# A nanobody against a Saprospiraceae T9SS type A sorting domain-containing protein

A phenylalanine on a target loop was the landmark of this site, contacted by the nanobody's CDR1, CDR3 and framework at once. The target was a T9SS type A sorting domain-containing protein from a Saprospiraceae bacterium. All structures and binding outcomes described here came from computational prediction, not measurement.

Target sequence: MRIKFVFLFLISCSFGVLKSQTILNYFNAQVLNGQVILNWEIQTGNTCDGIEIQHSTDSISYYKIGEIKGVCGSKTENISYEFKHLFPQKNRKNYYRLQLGGFAFSELETVEVLDFKNGYLLRPNPAQDKLQLKFDRDLGSFQIRIIDLQGHAVVNTQGMGSGIYLDASDWSPGVYVFMIQTEDILPIKGRLIKL

Starting nanobody (VHH): QVQLVESGGGSVQAGGSLRLSCAASGYTSSTYNMAWFRQAPGKGDERVAVIYTSSGYTNYADSVKGRFTISQDNAKNTVYLQMNSLKPEDTALYYCASFNYAIGGKPDINWGQGTQVTVSS

The two are predicted to dock like this:
């Protein structure tokens, strides 16, 4: 009897430390334009006292990077939230969790943000048969042009999204220049070496 | 409007030290976080260091970790960048940013004008 009451009391104390996940429909992290975008939704019928956004680079020590003050959630509808981590750590994992006021921490969301110099990554360079050109963001539709030093185009096509795979197996060895153009941004330019 | 004024730039020989300051004014109702950036000739911007002022949390670019230290003086609304063991590749325009999130999740970012750091061999 005394042991059962002690276990009940411990279970009752744990009741006040429910994870934030218990009232979240989702909590997601994604990388966009070198930033981390966190999205979550509080399920209808739940309220909380503020939201703290926490970050870690080692998954052990977490620190507040932002907050949303005031009453959160709603008794009558789902409420969605967005937080942009503007300057995440580059070239390593970024770990995120939420603390909804009155709840324990959420589960972790983990992303890695790559450091794209001059707006692109090109691999391999020097290239042999195949290469990939990646961008630090989704460019939508883009025009790509790659020329040799004599001005002869080996690529003149459209791409979509955050990168393009290229087949260079028929290119002569040498130096090539590429240009990426969209209607909304300055061109991304660079050089590559074909072996 | 938040206004940021950098100071402490100048010329130094390799191995030397400089301390940059970023003084902030014009905050209305928000706690702002602070970051230092640099732009070297012919290169894109690099986030050098960031401090989350309410928690004291700091992060550094790998290129400066162990040599640079970001710190704050909340009484002066000022953030510092102590730069030790300077190298010629640290030559850049250094500028600070303040940032916070408005209601609705849209970021509020303010940029300083910058201070030049030149490191000679």
């Amino acid at each position: 009897m005394r042991i059962k009451f002690v276990f009940l009391f411990l279970i009752s104390c744990s009741f006040g430390v429910l994870k934030s996940q218990t009232i979240l429909n989702y909590f997601n992290a994604q990388v966009l334009n070198g930033q981390v975008i966190l999205n979550w939704e509080i399920q209808t019928g739940n309220t909380c006292d503020g939201i703290e956004i926490q970050h870690s680079t080692d998954s052990i020590s977490y620190y507040k990077i932002g907050e949303i003050k005031g009453v959160c959630g709603s008794k009558t509808e789902n409420i969605s939230y967005e937080f942009k981590h503007l300057f995440p750590q580059k070239n390593r994992k970024n770990y995120y969790r939420l603390q909804l006021g009155g709840f324990a921490f959420s589960e972790l969301e983990t992303v890695e943000v790559l450091d794209f110099k001059n707006g692109y990554l090109l691999r391999p360079n020097p290239a042999q048969d195949k290469l990939q050109l990646k961008f630090d963001r989704d460019l939508g539709s883009f025009q790509i042009r790659i020329i040799d030093l004599q001005g002869h185009a080996v690529v003149n096509t459209q791409g979509m999204g955050s990168g393009i795979y290229l087949d260079a197996s028929d290119w002569s060895p040498g130096v090539y220049v590429f240009m990426i153009q969209t209607e909304d941004i300055l061109p991304i330019k660079g050089r590559l070496i074909k072996l | 409007q938040v206004q940021l004024v950098e100071s402490g730039g100048g010329s130094v020989q390799a191995g030397g030290s400089l301390r940059l300051s970023c003084a902030a004014s014009g905050y209305t109702s928000s706690t702002y976080n602070m970051a230092w950036f640099r732009q070297a000739p012919g290169k894109g911007d690099e986030r050098v260091a960031v401090i989350y002022t309410s928690s004291g949390y700091t992060n550094y670019a790998d290129s400066v970790k162990g040599r640079f230290t970001i710190s704050q003086d909340n009484a002066k609304n000022t953030v510092y960048l102590q730069m030790n063991s300077l190298k010629p590749e640290d030559t850049a325009l250094y500028y600070c940013a303040s940032f916070n999130y408005a209601i609705g999740g849209k970021p509020d970012i303010n940029w300083g004008q910058g201070t030049q750091v030149t490191v000679s061999s």

Numbering runs sequentially along each chain and follows no antibody scheme. The phenylalanine, target F87, lay against binder A35, F37 and F99. CDR2 covered target H55, Y63, K64, I65 and H85, while CDR3 rested on target F83, K84 and L86. The framework also reached target Q89 and R92. At each step, a script made one or more replacements in the running best.

## The target surface around H85 and L86

Step 1 made the replacement Y52W in CDR2, where the tyrosine lay against target I65 and hydrogen-bonded to target H85. The variant scored far below the starting design. It could not be placed on the target with confidence. Tryptophan is bulkier and lacks the hydroxyl, so it probably could not reproduce the tyrosine's fit.

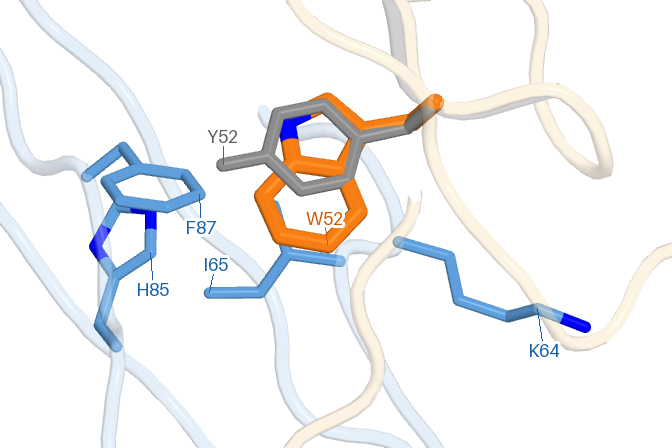
Y52W laid onto the earlier pose, with the old side chain in gray, the new one in orange and target K64, I65, H85 and F87 in blue. The close-ups each come from a single predicted structure, whose polar contacts are dashed; only those that persist from model to model count as bonds in the text.

Step 2 combined N33I in CDR1 with F99L in CDR3. Binder N33 had only grazed target I65, whereas F99 had rested on target L86 and F87. The pair was predicted to be strongly deleterious, and no reliable complex emerged. Leucine may have covered the hydrophobic loop less well than a ring, but the effects of the two replacements could not be separated.

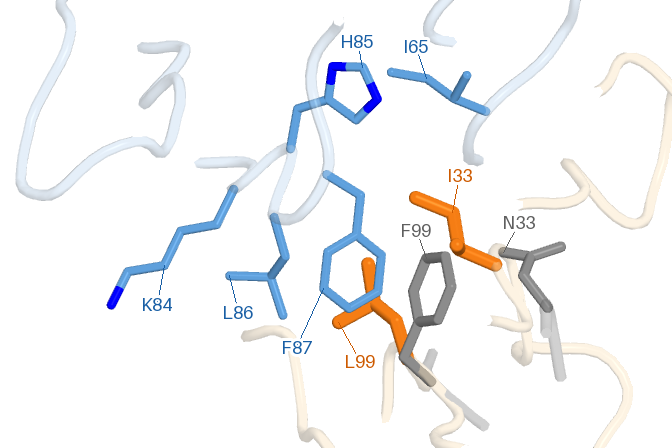
F99L and N33I, shown with target I65, K84, H85, L86 and F87.

In step 3, P107Q replaced a CDR3 proline that sat against target K84 and L86. This design scored below the running best. The glutamine kept the L86 contact and formed a hydrogen bond to the K84 backbone. That bond apparently did not make up for the proline's packing or its restraint on the loop.

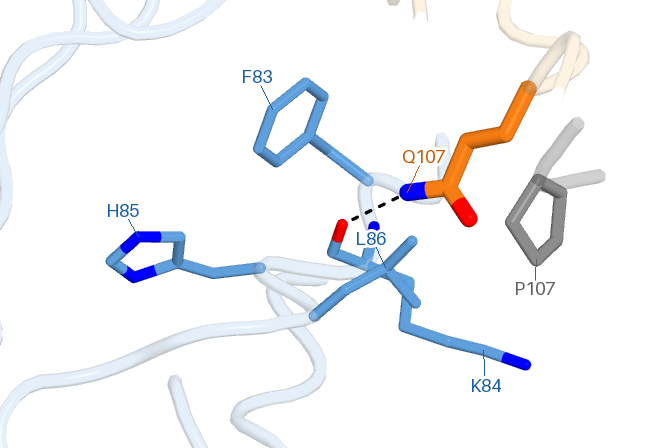
P107Q beside target F83, K84, H85 and L86.

Step 4 tried G105L, at a CDR3 glycine that brushed target E82 and K84. The replacement was predicted to be neutral and was not kept. The leucine found no lasting contact with the target, which suggested that its added hydrophobic surface went unused.

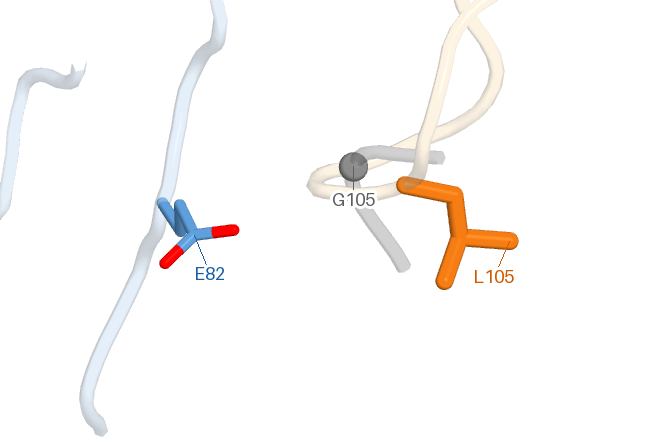
G105L, shown with target E82.

Step 5 changed two tyrosines through Y52I and Y101W. Binder Y52 had engaged target I65 and H85, and Y101 in CDR3 had leaned on target F83. The result scored far below the running best, with no dependable binding mode. Isoleucine cannot supply a side-chain hydrogen bond to target H85, although the larger ring at binder position 101 may also have contributed.

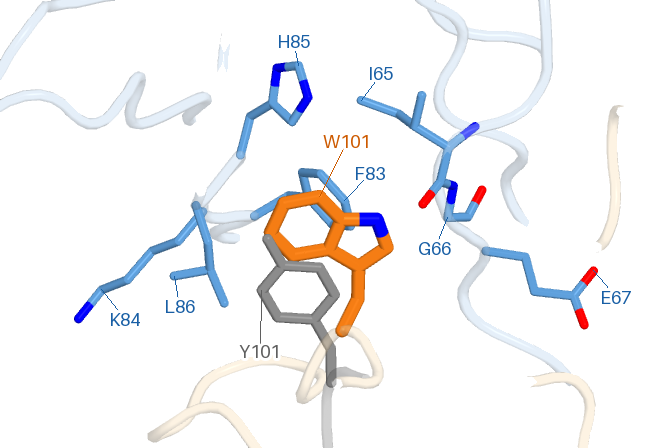
Y101W laid onto the earlier pose, near target I65, E67, F83, K84 and L86.

## The hydrophobic patch at target F87 and I65

In step 6, F99Y added a hydroxyl to the CDR3 ring that lay on target L86 and F87. It was predicted to be strongly deleterious. The tyrosine still touched both residues, but contacts shifted elsewhere. Binder N33 gained a hydrogen bond to the target I65 backbone, and binder V50 met target F87. Binder R47 lost its hydrogen bond to target Q89 and came near the like charge of target K90. A polar group in a nonpolar patch, together with the disturbance at R47, plausibly outweighed the new contacts.

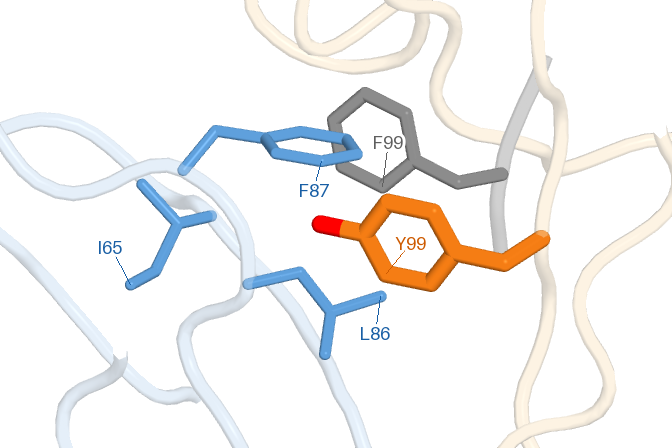
F99Y with target I65, L86 and F87.

Step 7 paired Y52K with Y57H in CDR2. Binder Y52 had bridged target I65 and H85, while Y57 had hydrogen-bonded to target H55 and nestled against H55, Y63 and I65. The variant scored far below the running best, and its position on the target was uncertain. A charged chain and a smaller, more polar ring probably suited the surface around target I65 poorly, though neither was tested alone.

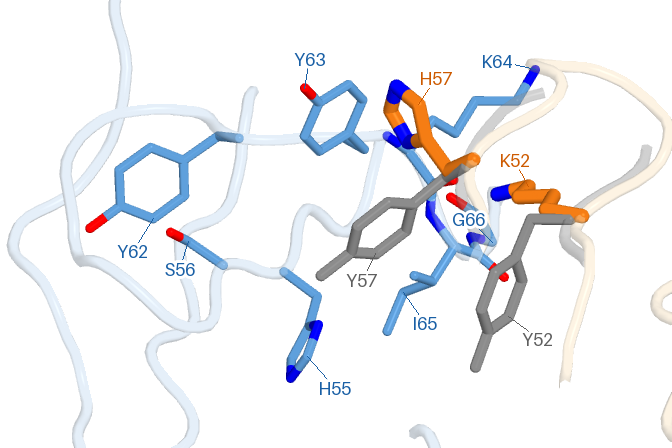
Y57H and Y52K overlaid on the earlier pose, with target H55, Y63, K64 and I65.

Step 8 placed N33I and A35Q in CDR1, where N33 had lightly touched target I65 and A35 had sat against target F87. Together they were predicted to be highly deleterious. No trustworthy pose was found. Glutamine may have crowded target F87, but N33I, also present in step 2, could equally have been responsible.

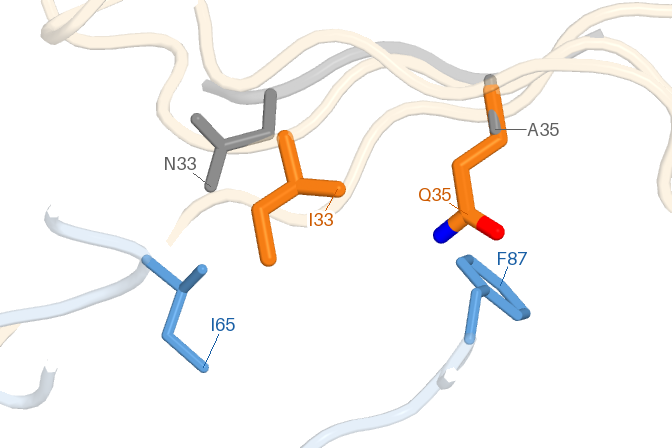
N33I and A35Q laid onto the earlier pose, with target I65 and F87.

Y52D and Y101H came together in step 9, replacing the tyrosine on target I65 and H85 and the one on target F83. The design scored far below the running best, which was still the starting nanobody. The model gave no convincing complex. Both new side chains were smaller and more polar, so lost packing at either position was a reasonable explanation.

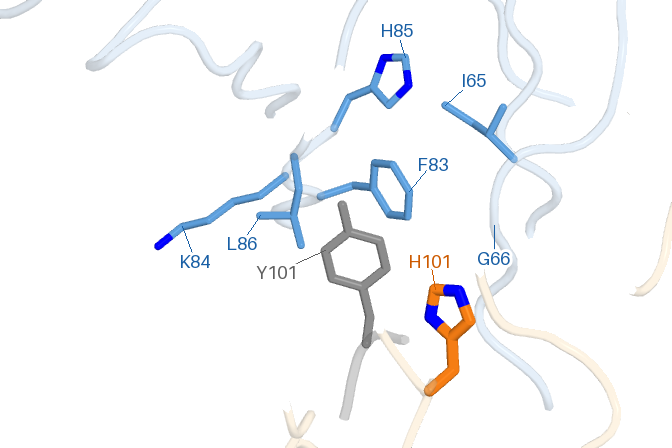
Y101H superposed on the earlier pose, near target I65, F83, K84, H85 and L86.

## The target K64 backbone and the aromatic contacts

Step 10 made S55N in CDR2, where the serine hydrogen-bonded to the backbone of target K64. The replacement was predicted to be beneficial, and this design became the running best. The asparagine bonded to the backbone of the same residue, so its contacts alone did not explain the gain. Its longer amide side chain may have reached with better geometry.

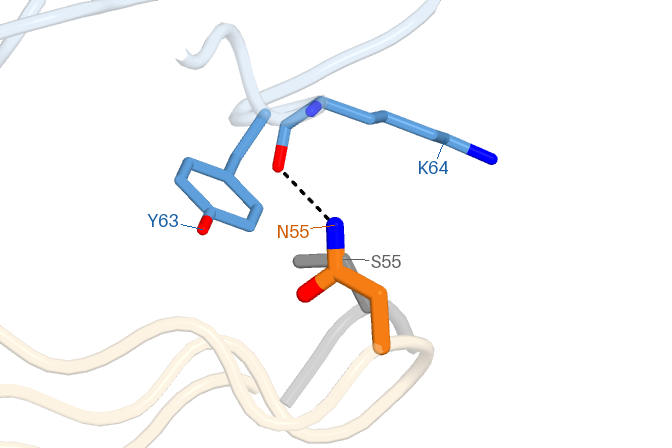
S55N next to target Y63 and K64.

With N55 carried forward, step 11 tested Y52H at the tyrosine contacting target I65 and H85. It scored far below the new running best and could not be positioned reliably. Histidine is aromatic and can form hydrogen bonds, but it is shorter than tyrosine. Taken with step 1, this suggested that the position needed tyrosine's particular shape and reach.

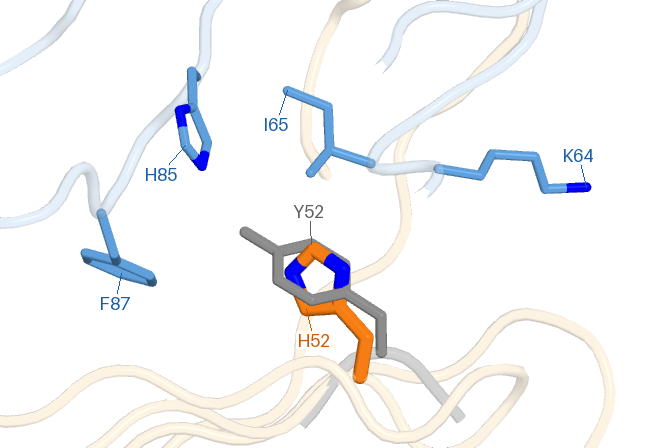
Y52H with target K64, I65, H85 and F87.

Step 12 combined Y52D and Y57N, exchanging the CDR2 rings that between them covered target H55, Y63, I65 and H85. The prediction was strongly deleterious, and the binding mode was left unresolved. Short polar side chains presumably could not replace the broad surface that the rings had laid across the target's strands.

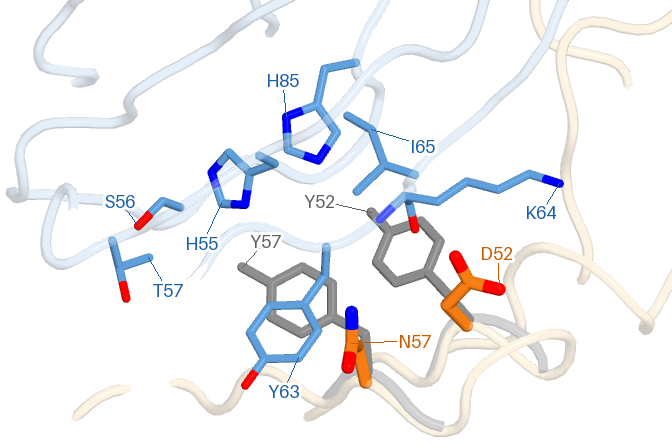
Y57N and Y52D laid onto the earlier pose, with target H55, Y63, K64, I65 and H85.

Step 13 introduced Y101R. In the running best, this CDR3 tyrosine lay against target F83 and K84 and hydrogen-bonded to the K84 backbone. The variant scored far below that design, and no well-defined complex was obtained. As a lone replacement, it showed that the prediction was sensitive to position 101 itself. Arginine removed the ring and would have brought a positive charge near target K84, either of which might account for the loss.

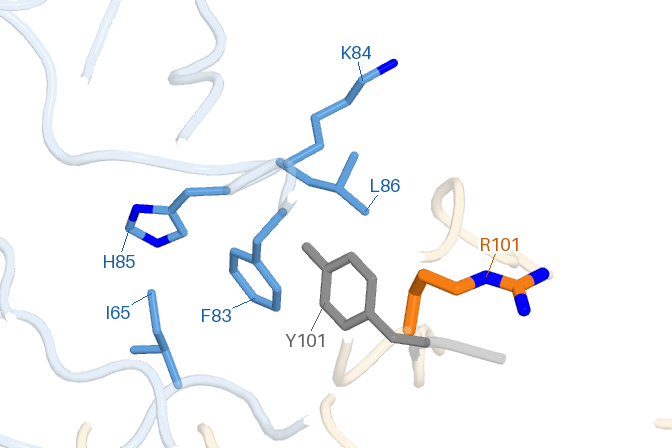
Y101R overlaid on the earlier pose, with target I65, F83, K84, H85 and L86.

In step 14, F99W enlarged the CDR3 ring resting on target L86 and F87. It was predicted to be neutral, and the running best retained F99. Tryptophan contacted the same target residues. Because this larger ring was tolerated, the result for tyrosine in step 6 more likely reflected its hydroxyl than its size.

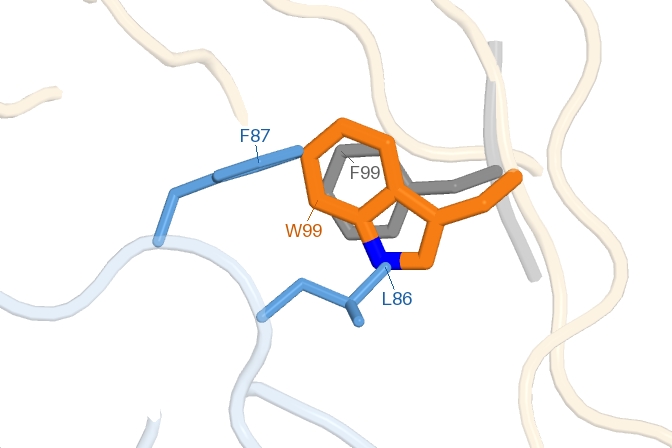
F99W with target L86 and F87.

Step 15 made N55D and Y57P in CDR2. Binder N55 had bonded to the target K64 backbone, and Y57 had engaged target H55, Y63 and I65. The pair scored far below the running best and yielded no credible pose. Aspartate cannot normally donate a side-chain hydrogen bond, while proline removes the aromatic ring and restricts the backbone. Either could have unsettled CDR2.

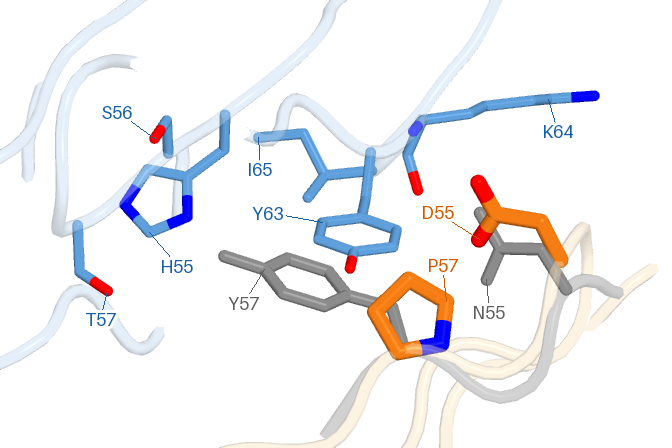
Y57P and N55D superposed on the earlier pose, near target H55, Y63, K64 and I65.

## CDR1 and the middle of CDR3

Step 16 joined N33S in CDR1 to G104Q in CDR3. Both old residues had made only glancing contacts, N33 with target I65 and G104 with target I68 and E82. The combination was predicted to be strongly deleterious, and the nanobody's placement became uncertain. Such faint contacts did not explain so large a drop. One or both residues may instead have supported the binder's own loop shapes, as glycine often does in a turn.

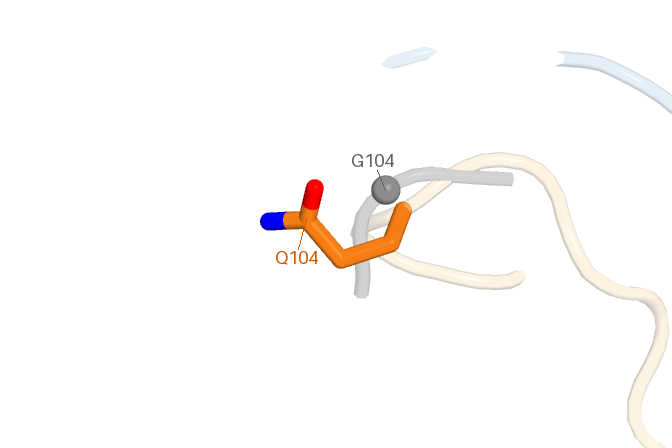
G104Q, with no target residue near enough to be drawn.

Step 17 brought I103P and K106E into CDR3, at positions that had no persistent contact with the target. The variant scored above the running best and took its place. P103 formed a backbone-to-backbone hydrogen bond with target K69, while E106 had no steady partner. Proline has no backbone NH, so it presumably held the loop with its carbonyl placed to accept that bond. Glutamate may have suited the lysine-bearing site at longer range. Neither replacement could be credited separately.

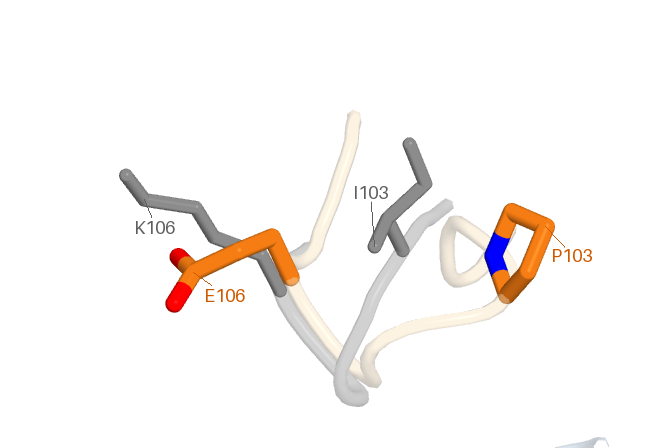
I103P and K106E, with the old binder laid onto the new pose and no target residue near enough to be drawn.

On that background, step 18 made A35D and Y101W. Binder A35 had touched target F87, and Y101 had lain on target F83 and L86 while bonding to the K84 backbone. The replacements were predicted to be highly deleterious and were not kept. No reliable pose remained. Burying a carboxylate against target F87 would probably be costly, and tryptophan may not have preserved the tyrosine's hydrogen bond.

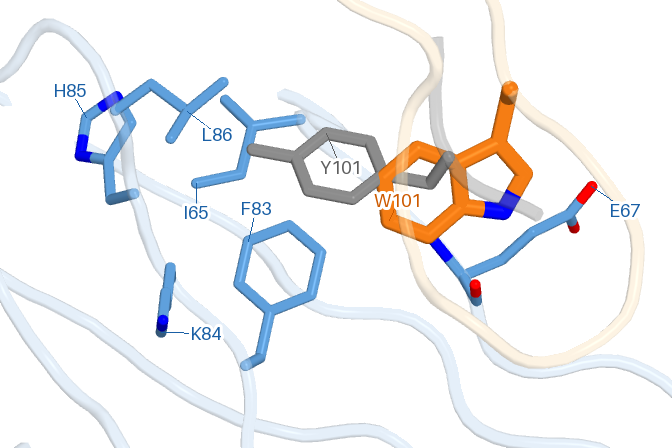
Y101W laid onto the earlier pose, with target I65, E67, F83, K84, H85 and L86.

## The whole interface

The best design overall came from step 17 and carried S55N, I103P and K106E. It scored above the starting nanobody, and its interface was predicted with confidence.

Final nanobody: QVQLVESGGGSVQAGGSLRLSCAASGYTSSTYNMAWFRQAPGKGDERVAVIYTSNGYTNYADSVKGRFTISQDNAKNTVYLQMNSLKPEDTALYYCASFNYAPGGEPDINWGQGTQVTVSS

Some of its modelled contacts differed at unchanged positions too. Binder E46 formed a salt bridge with target K117, binder R47 and W111 joined the packing around target F87, and binder Y101 reached target L86 and the K84 backbone. The hydrogen bond from R47 to the target F87 backbone was gone, as was the contact between binder P107 and target K84.

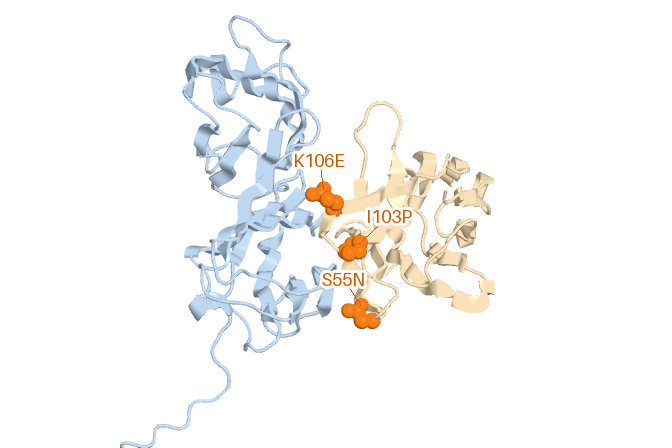
The final complex, with the target in pale blue, the binder in pale orange and the side chains that differ from the start as orange spheres.

The predictions favored a largely nonpolar enclosure for target L86 and F87. At binder position 99, that meant phenylalanine or tryptophan rather than tyrosine, and at 107, proline rather than glutamine. A small residue at 35 also appeared suitable, though it was only changed in pairs. Binder F37, I109 and W111 completed this patch but were never varied. The same was true of the framework residues that bonded to target Q89, R92 and K117.

Along the target's strands, the predictions favored tyrosines at binder positions 52, 57 and 101, each combining ring packing with a hydrogen bond. The evidence was firmest at 52, where even tryptophan and histidine were strongly deleterious on their own. It rested on one isolated replacement at 101 and only on pairs at 57.

The predicted gains came from around this core, with asparagine at binder position 55 and with proline at 103 accompanied by glutamate at 106. The predictions favored keeping those residues and treating binder N33 and G104 cautiously despite their light contacts. They argued against putting charged or short polar side chains in place of the tyrosines, and against adding polar groups beside target F87.